The target is a DUF1697 domain-containing protein from Secundilactobacillus.

Target sequence: MKIMLLRGVNVGGKRRLKMADVRQLFTESGHPEAETIGATGVIIYDDPQEKIEMTLPEDIETLVVDEQVIRQALQALPEWWRQDDGWRHNAIFLLNDVKAEAVMSHVGDLNDEYEAVFLTQNIIFWSSSFADRKGYFKSEYSKLMKNPYYKQMTIRNGNTLEKIIAKIDKMKATK

Starting nanobody, numbered sequentially along its chain: DVQLQASGGGSVQAGGSLRLSCVASQNISRFFALGWYRQVPGSQRERVALIFRKDTEVAGSVEGRFTISRDNAKNSIYLQMNNLKPEDSAVYYCRADRLFAYWGQGTQVTVSS

In silico complex, binder last:
């Protein structure tokens, strides 16, 4: 299975796009099986030949990820990353072949009281504490908008990655 | 990059004790998590003990018997193993997390009945 991630869709009142219209575009491109998760542009579809062709409304940037990348990333994640400790757990996907190490080379000293970062499968997994607002502003996560690669980032929470895999497993079980 | 050297394994009789050591090539105070894992042939590595920030955890199977600690001045992570059982026999690996997971080479622990 493939996952398409749309950057900046339905965020802050910009690039409004109905997921029903997105599913219709996938159907017209030969993928009537395509399913969406939420409203932020996460689409699961079966494309073993990597031949999808479509024109999205506006100049929406996309990333296509293989399901095995997500499965391997979830398997590699440290057990502490998903602990429910009042921290927010984000997955940062990178567009246009940007490398996670290049993004991190522009990140200052991480504040280990308020954040933790793990890299796998070219995905940046960034956990941040929100239990203390003062601590959040000391984090390097709060400065990501200033990173030179910020426009190449599309961010999802960790629950989204598990929902993707659960949806794929359900789709494969339904013939 | 980061190198971890595990040591202190060996053979002991059930009820015995061992202390595992892991020396890092870098300052261990900068890691988000420090831990010990173990693996028997044919199984996946399982976590035995973890230091995450100020908190420590041990697996239920070793609770009350194993203690993880660290010495930042020596760049070392320790696993004190008391009241060892034959089921504790495994290769023990230290691990440190910052941006990547870094693994020690492993040290064999063998517990005889």
């Amino acid at each position: 299975m493939k996952i398409m991630l749309l950057r900046g869709v339905n965020v802050g009142g910009k690039r409004r796009l109905k997921m029903a219209d997105v599913r219709q575009l996938f159907t017209e491109s030969g993928h009537p099986e395509a399913e969406t998760i939420g409203a932020t542009g996460v689409i699961i579809y079966d494309d073993p030949q990597e031949k999808i062709e479509m024109t999205l409304p506006e100049d929406i940037e996309t990333l296509v990820v293989d399901e095995q990348v997500i499965r391997q990333a979830l398997q590699a994640l440290p057990e502490w990353w998903r602990q429910d400790d009042g921290w927010r757990h984000n997955a940062i996907f990178l567009l246009n072949d940007v490398k996670a190490e290049a993004v991190m080379s522009h990140v200052g000293d991480l504040n280990d009281e308020y954040e933790a970062v793990f890299l796998t499968q070219n995905i940046i997994f960034w956990s941040s504490s929100f239990a203390d607002r003062k601590g959040y502003f000391k984090s390097e996560y709060s400065k990501l908008m200033k990173n030179p690669y910020y426009k190449q980032m599309t961010i999802r929470n960790g629950n989204t990655l598990e929902k993707i895999i659960a949806k794929i497993d359900k789709m494969k079980a339904t013939k | 990059d980061v190198q971890l050297q595990a040591s202190g394994g060996g053979s002991v009789q059930a009820g015995g004790s061992l202390r595992l050591s892991c020396v890092a090539s870098q300052n261990i105070s900068r890691f988000f998590a420090l831990g010990w894992y173990r693996q028997v042939p044919g199984s996946q590595r399982e976590r035995v003990a973890l230091i995450f920030r100020k908190d420590t955890e041990v697996a239920g199977s070793v609770e009350g018997r194993f203690t993880i600690s660290r010495d930042n001045a020596k760049n070392s992570i320790y696993l004190q193993m008391n009241n060892l059982k034959p089921e504790d026999s495994a290769v023990y690996y230290c691990r440190a997390d910052r941006l990547f997971a870094y693994w020690g080479q492993g040290t064999q622990v063998t517990v005889s009945s």

All structures and binding effects described here are computed predictions, not measurements.

## Variant 1: A33E

The mutation A33E, in CDR1 of the binder, is predicted to be beneficial. Alanine only rests against target W80, whereas glutamate lies along P78, E79 and W80 and hydrogen-bonds to the backbone of E79 and W80. An acid beside E79 might seem unfavorable, but backbone NH groups are good partners for a carboxylate, which probably explains the gain. Elsewhere, binder L50 meets target E79, binder R95 bonds to the backbone of target A76, and binder D97 loses its packing against W80. This variant becomes the working design.

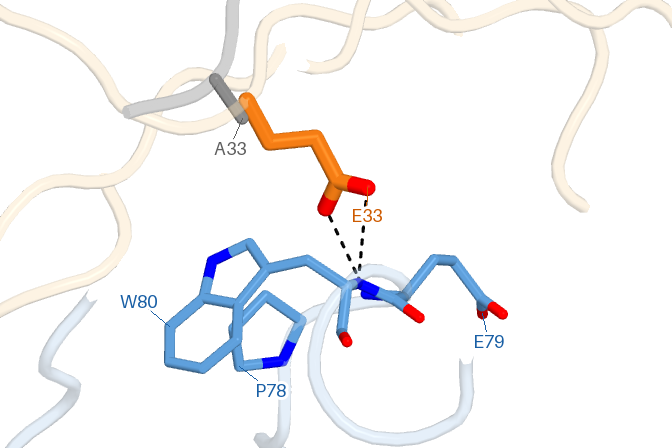
A33E beside target P78, E79 and W80, with the old side chain gray, the new one orange and target residues blue. Here and below, any dashes link polar atoms that lie close in one sampled model; only those that persist from model to model count as bonds in the text.

## Variant 2: K54R

With K54R in CDR2, the modelled interface deteriorates sharply. The lysine has no persistent contact with the target, and the arginine variant cannot be placed reliably. The charge is conserved, and the contacts do not explain the loss. K54 stays.

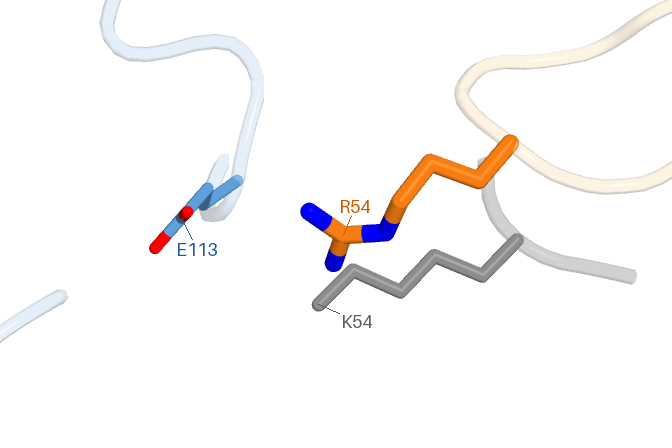
K54R with target E113.

## Variant 3: F52W, R53K, D97Y, L99D

Together, F52W and R53K in CDR2 and D97Y and L99D in CDR3 are predicted to be strongly deleterious. In the working design, F52 touches target W80, R53 lies against W87, D97 hydrogen-bonds to W80, and L99 contacts V117 and L119. The variant has no dependable binding geometry and is discarded. Placing aspartate among hydrophobic side chains could be costly, although no mutation can be blamed individually.

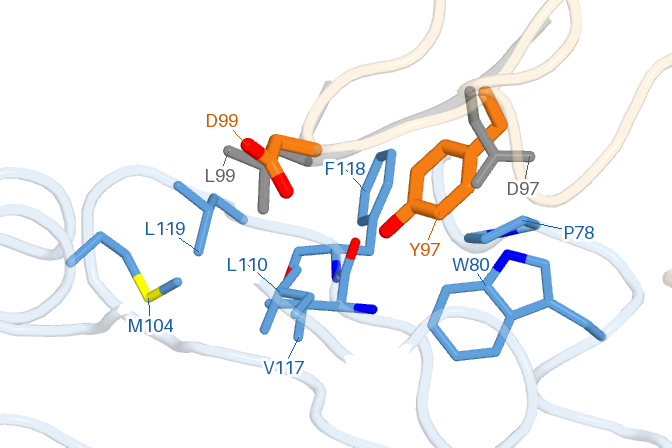
D97Y and L99D laid onto the earlier pose, near target P78, W80, V117 and L119.

## Variant 4: R53N

The modelled interface deteriorates greatly when R53N is made alone. Arginine rests on target W87, and its long, cationic side chain is well suited to an aromatic ring. Asparagine is shorter and neutral, which may be why no clear binding mode emerges. R53 is retained.

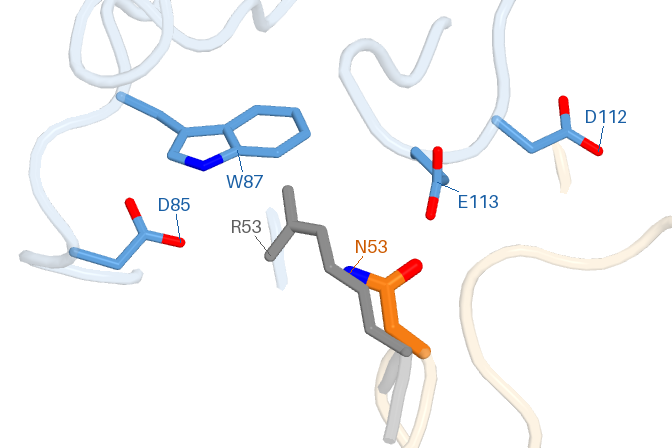
R53N laid onto the earlier pose, with target D85, W87, D112 and E113.

## Variant 5: F32L, R53A, R95I, D97F

The combination of F32L, R53A, R95I and D97F, spread over the binder's CDRs, is predicted to be highly deleterious. F32 had nestled against target L110, D112, A116 and V117, and R53 against W87, while R95 and D97 had hydrogen-bonded to A76 and W80. The nonpolar replacements cannot make those side-chain bonds, but their separate effects are unknown. The complex is left unresolved, and the working design stands.

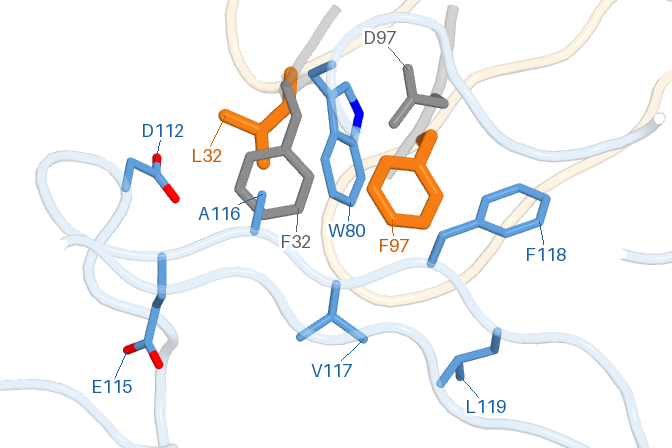
F32L and D97F near target W80, D112, A116 and V117.

## Variant 6: L99V

L99V, in CDR3, makes the modelled interface deteriorate severely. Leucine pairs its backbone with target strand residues V117 and L119 and also packs against them. Valine could in principle keep the backbone bonds, yet the variant finds no convincing position. Its shorter side chain may leave this hydrophobic patch underfilled. L99 stays.

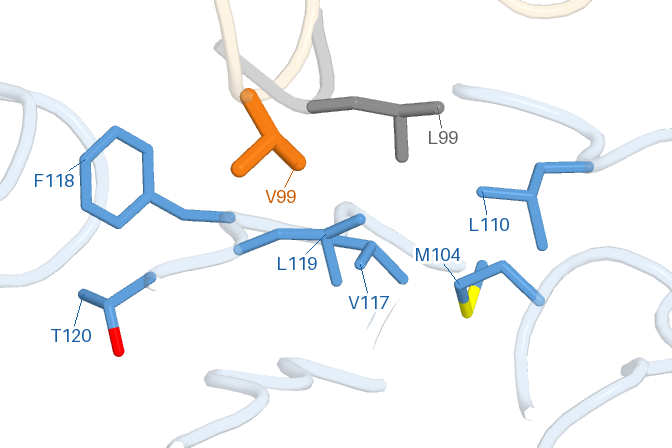
L99V with target M104, L110, V117 and L119.

## Variant 7: E33Y

E33Y is predicted to be strongly deleterious. It removes the CDR1 carboxylate that bonds to the backbone of target E79 and W80, and the binder's placement becomes uncertain. A bulky phenol probably cannot reproduce that arrangement, so E33 is kept.

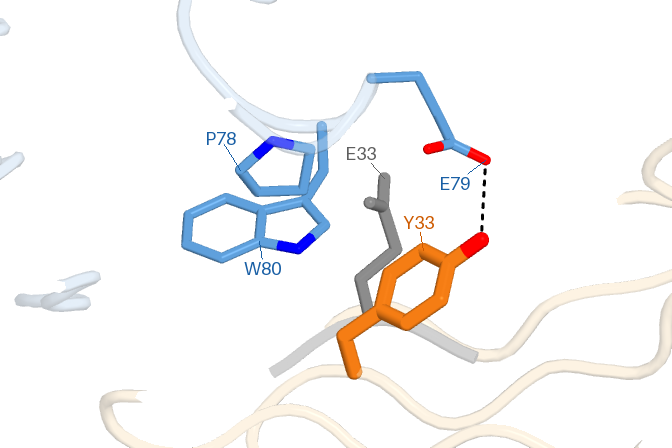
E33Y beside target P78, E79 and W80.

## Variant 8: R98S

After R98S in CDR3, the modelled interface deteriorates greatly. Arginine forms a salt bridge with D112, in a target loop. Serine has neither the charge nor the reach to replace it, a plausible reason why the variant lacks a well-defined complex. R98 remains.

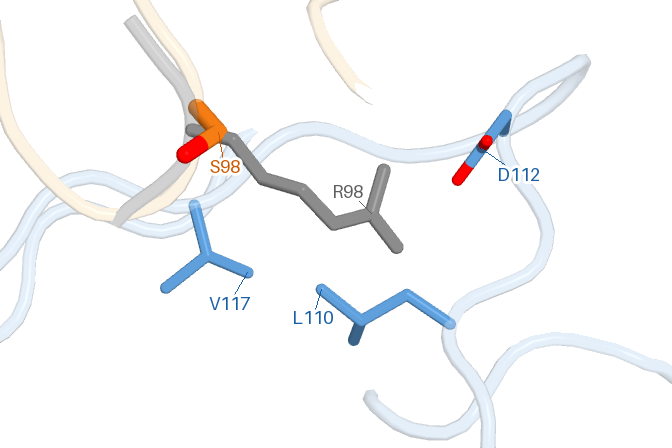
R98S laid onto the earlier pose, near target L110, D112 and V117.

## Variant 9: F32V

The CDR1 mutation F32V is predicted to be highly deleterious. Phenylalanine spans target L110, D112, A116 and V117, while valine gives these up and touches W80 instead. Hydrophobicity alone appears insufficient here without the ring's size. F32 is retained.

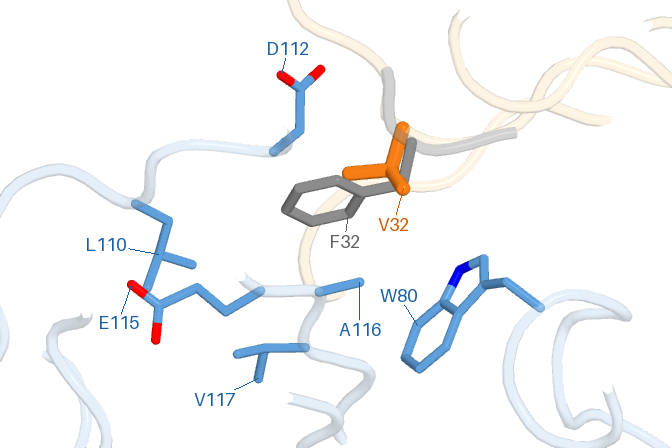
F32V with target W80, L110, D112, A116 and V117.

## Variant 10: R30H, E33V, R95F, A101V

When R30H and E33V in CDR1 join R95F and A101V in CDR3, the modelled interface deteriorates sharply. Beforehand, R30 grazes target D112, A101 sits against F118, and E33 and R95 bond to the target backbone. Losing those bonds could explain why no reliable complex is obtained, though crowding at F118 is also possible. None of these mutations is kept.

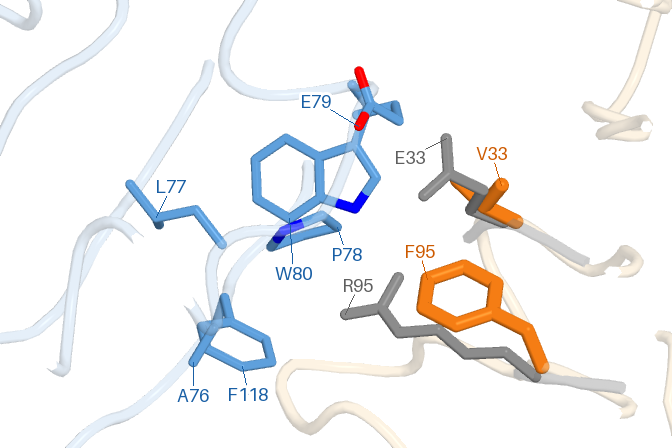
E33V and R95F laid onto the earlier pose, near target A76, P78, E79 and W80.

## Variant 11: D97E

D97E, in CDR3, is predicted to be strongly deleterious. Aspartate fits against target P78 and hydrogen-bonds to W80. Glutamate preserves the charge but yields no trustworthy placement, suggesting that an extra methylene pushes the carboxylate out of position. D97 stays.

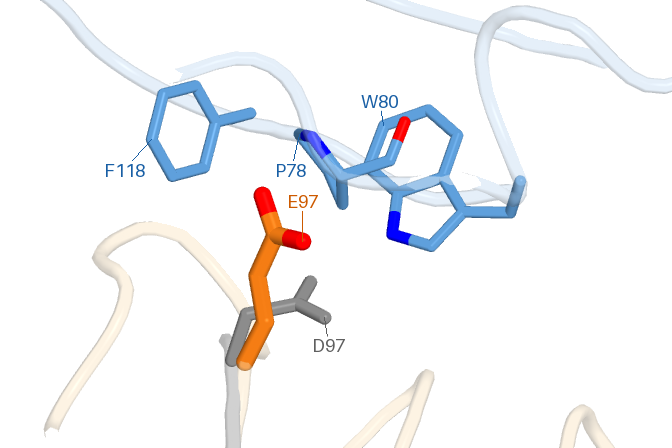
D97E laid onto the earlier pose, with target P78, W80 and F118.

## Variant 12: R30S, F52Y, R53K, L99S

With R30S, F52Y, R53K and L99S together, the modelled interface deteriorates severely. The original residues touch target D112, W80, W87 and the V117–L119 stretch, respectively, and the variant has no settled binding mode. A small polar serine at binder position 99 is a plausible cause, given the result with valine, but it is not isolated here. The working design is unchanged.

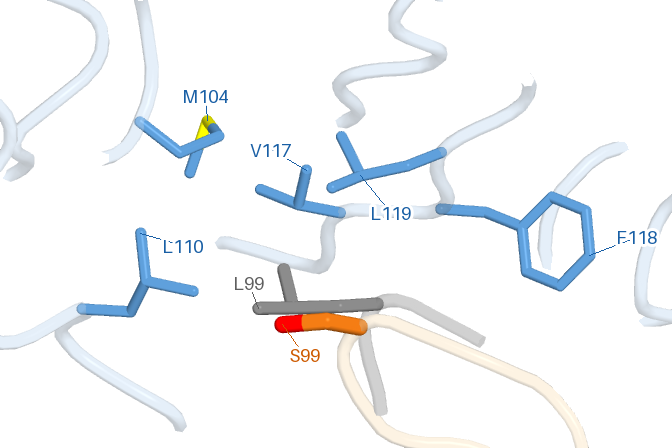
L99S laid onto the earlier pose, near target M104, L110, V117 and L119.

## Variant 13: F100L

F100L, in CDR3, is predicted to be highly deleterious. Phenylalanine lies against target L119, whereas the leucine variant cannot be positioned with confidence. The broad, flat ring may cover this surface better than a branched chain. F100 is kept.

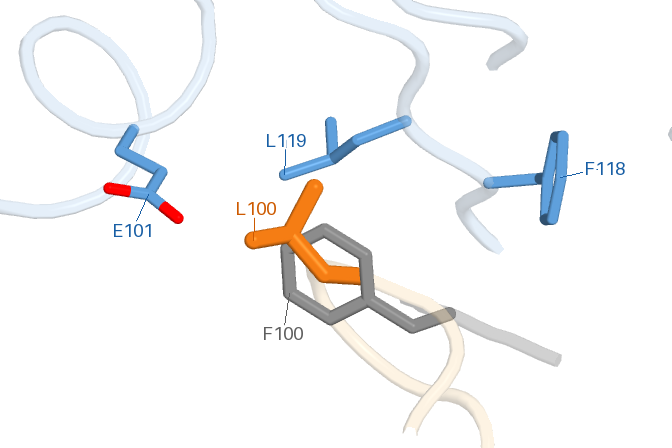
F100L with target E101, F118 and L119.

## Variant 14: L99F

With L99F, the modelled interface improves. Phenylalanine preserves leucine's backbone bonds and packing with target V117 and L119, and also reaches M104 and L110. Fuller coverage of this hydrophobic patch is the likely benefit, consistent with the loss seen for valine. Binder R53 also gains a bond to the backbone of target D112, while binder F32 loses touch with that residue. This variant becomes the working design.

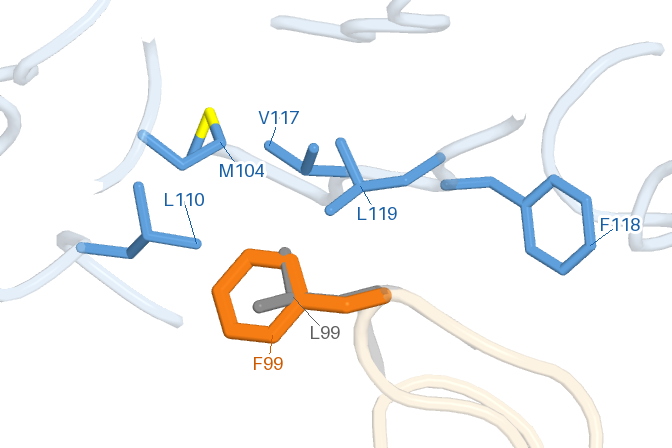
L99F with target M104, L110, V117 and L119.

## Variant 15: R30K, F52Y, K54R, F100Y

The set R30K, F52Y, K54R and F100Y is predicted to be beneficial and is carried forward. Neither arginine nor lysine at binder position 30 holds a lasting contact. Y52 keeps target W80 and Q83, trades W87 and A116 for E79, and hydrogen-bonds to Q83. R54 forms a salt bridge with target E113, where lysine had no steady partner. Y100 stays against target L119 and adds a hydrogen bond to E101. Meanwhile, binder F32 gains contact with W80, and binder R53 leaves target D112 and E113 to bond with the W80 backbone and form a salt bridge with D85.

The tyrosines seem to add polar bonds while preserving aromatic packing, but no mutation can be credited separately. K54R alone was predicted to be strongly deleterious in an earlier background, so its effect may depend on its neighbors.

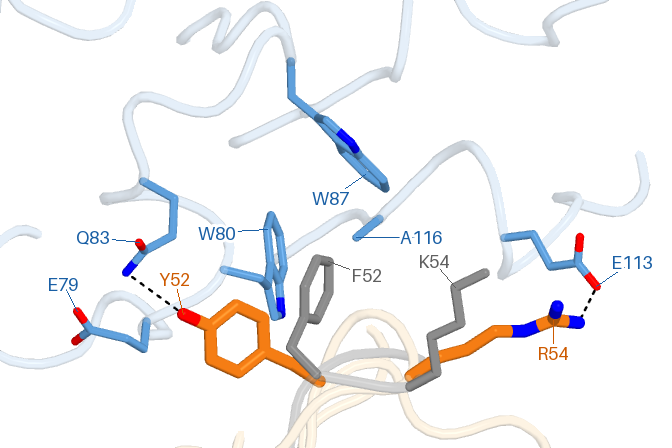
F52Y and K54R with target E79, W80, Q83, W87, E113 and A116.

## The resulting design

Variant 15 is the best overall, with a confidently modelled interface that is greatly improved over the start. It carries R30K, A33E, F52Y, K54R, L99F and F100Y.

Final sequence: DVQLQASGGGSVQAGGSLRLSCVASQNISKFFELGWYRQVPGSQRERVALIYRRDTEVAGSVEGRFTISRDNAKNSIYLQMNNLKPEDSAVYYCRADRFYAYWGQGTQVTVSS

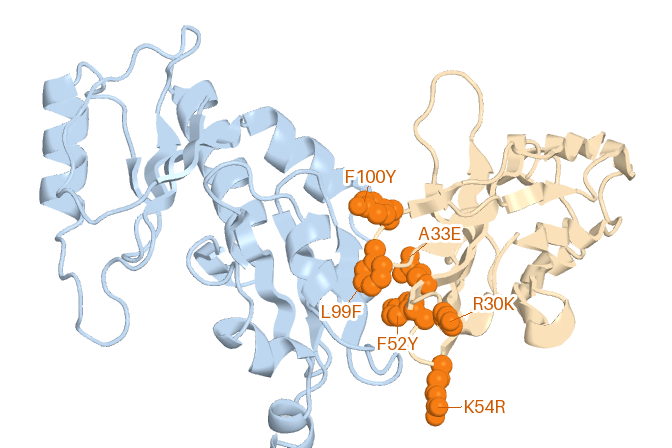
The final complex, with the target pale blue, the binder pale orange and side chains that differ from the start as orange spheres.

## What this target wants

The predictions favor large hydrophobic side chains along the target's V117–L119 strand: phenylalanine at binder positions 32 and 99, with the backbone of 99 paired to the strand, and an aromatic ring at 100. Around target P78–W80, they favor precisely placed acids, glutamate at binder 33 and aspartate at 97, supported by binder R47 pairing with E79 and R95 bonding to A76.

The target's loops suit arginines, with binder R53 at D85 and W87 and binder R98 at D112. Binder Y52, R54 and the hydroxyl of Y100 find partners in target Q83, E113 and E101, but are supported only as a group.

The predictions argue against shrinking binder residues 32, 99 or 100, putting tyrosine at 33, lengthening D97, or exchanging R53 or R98 for short neutral residues.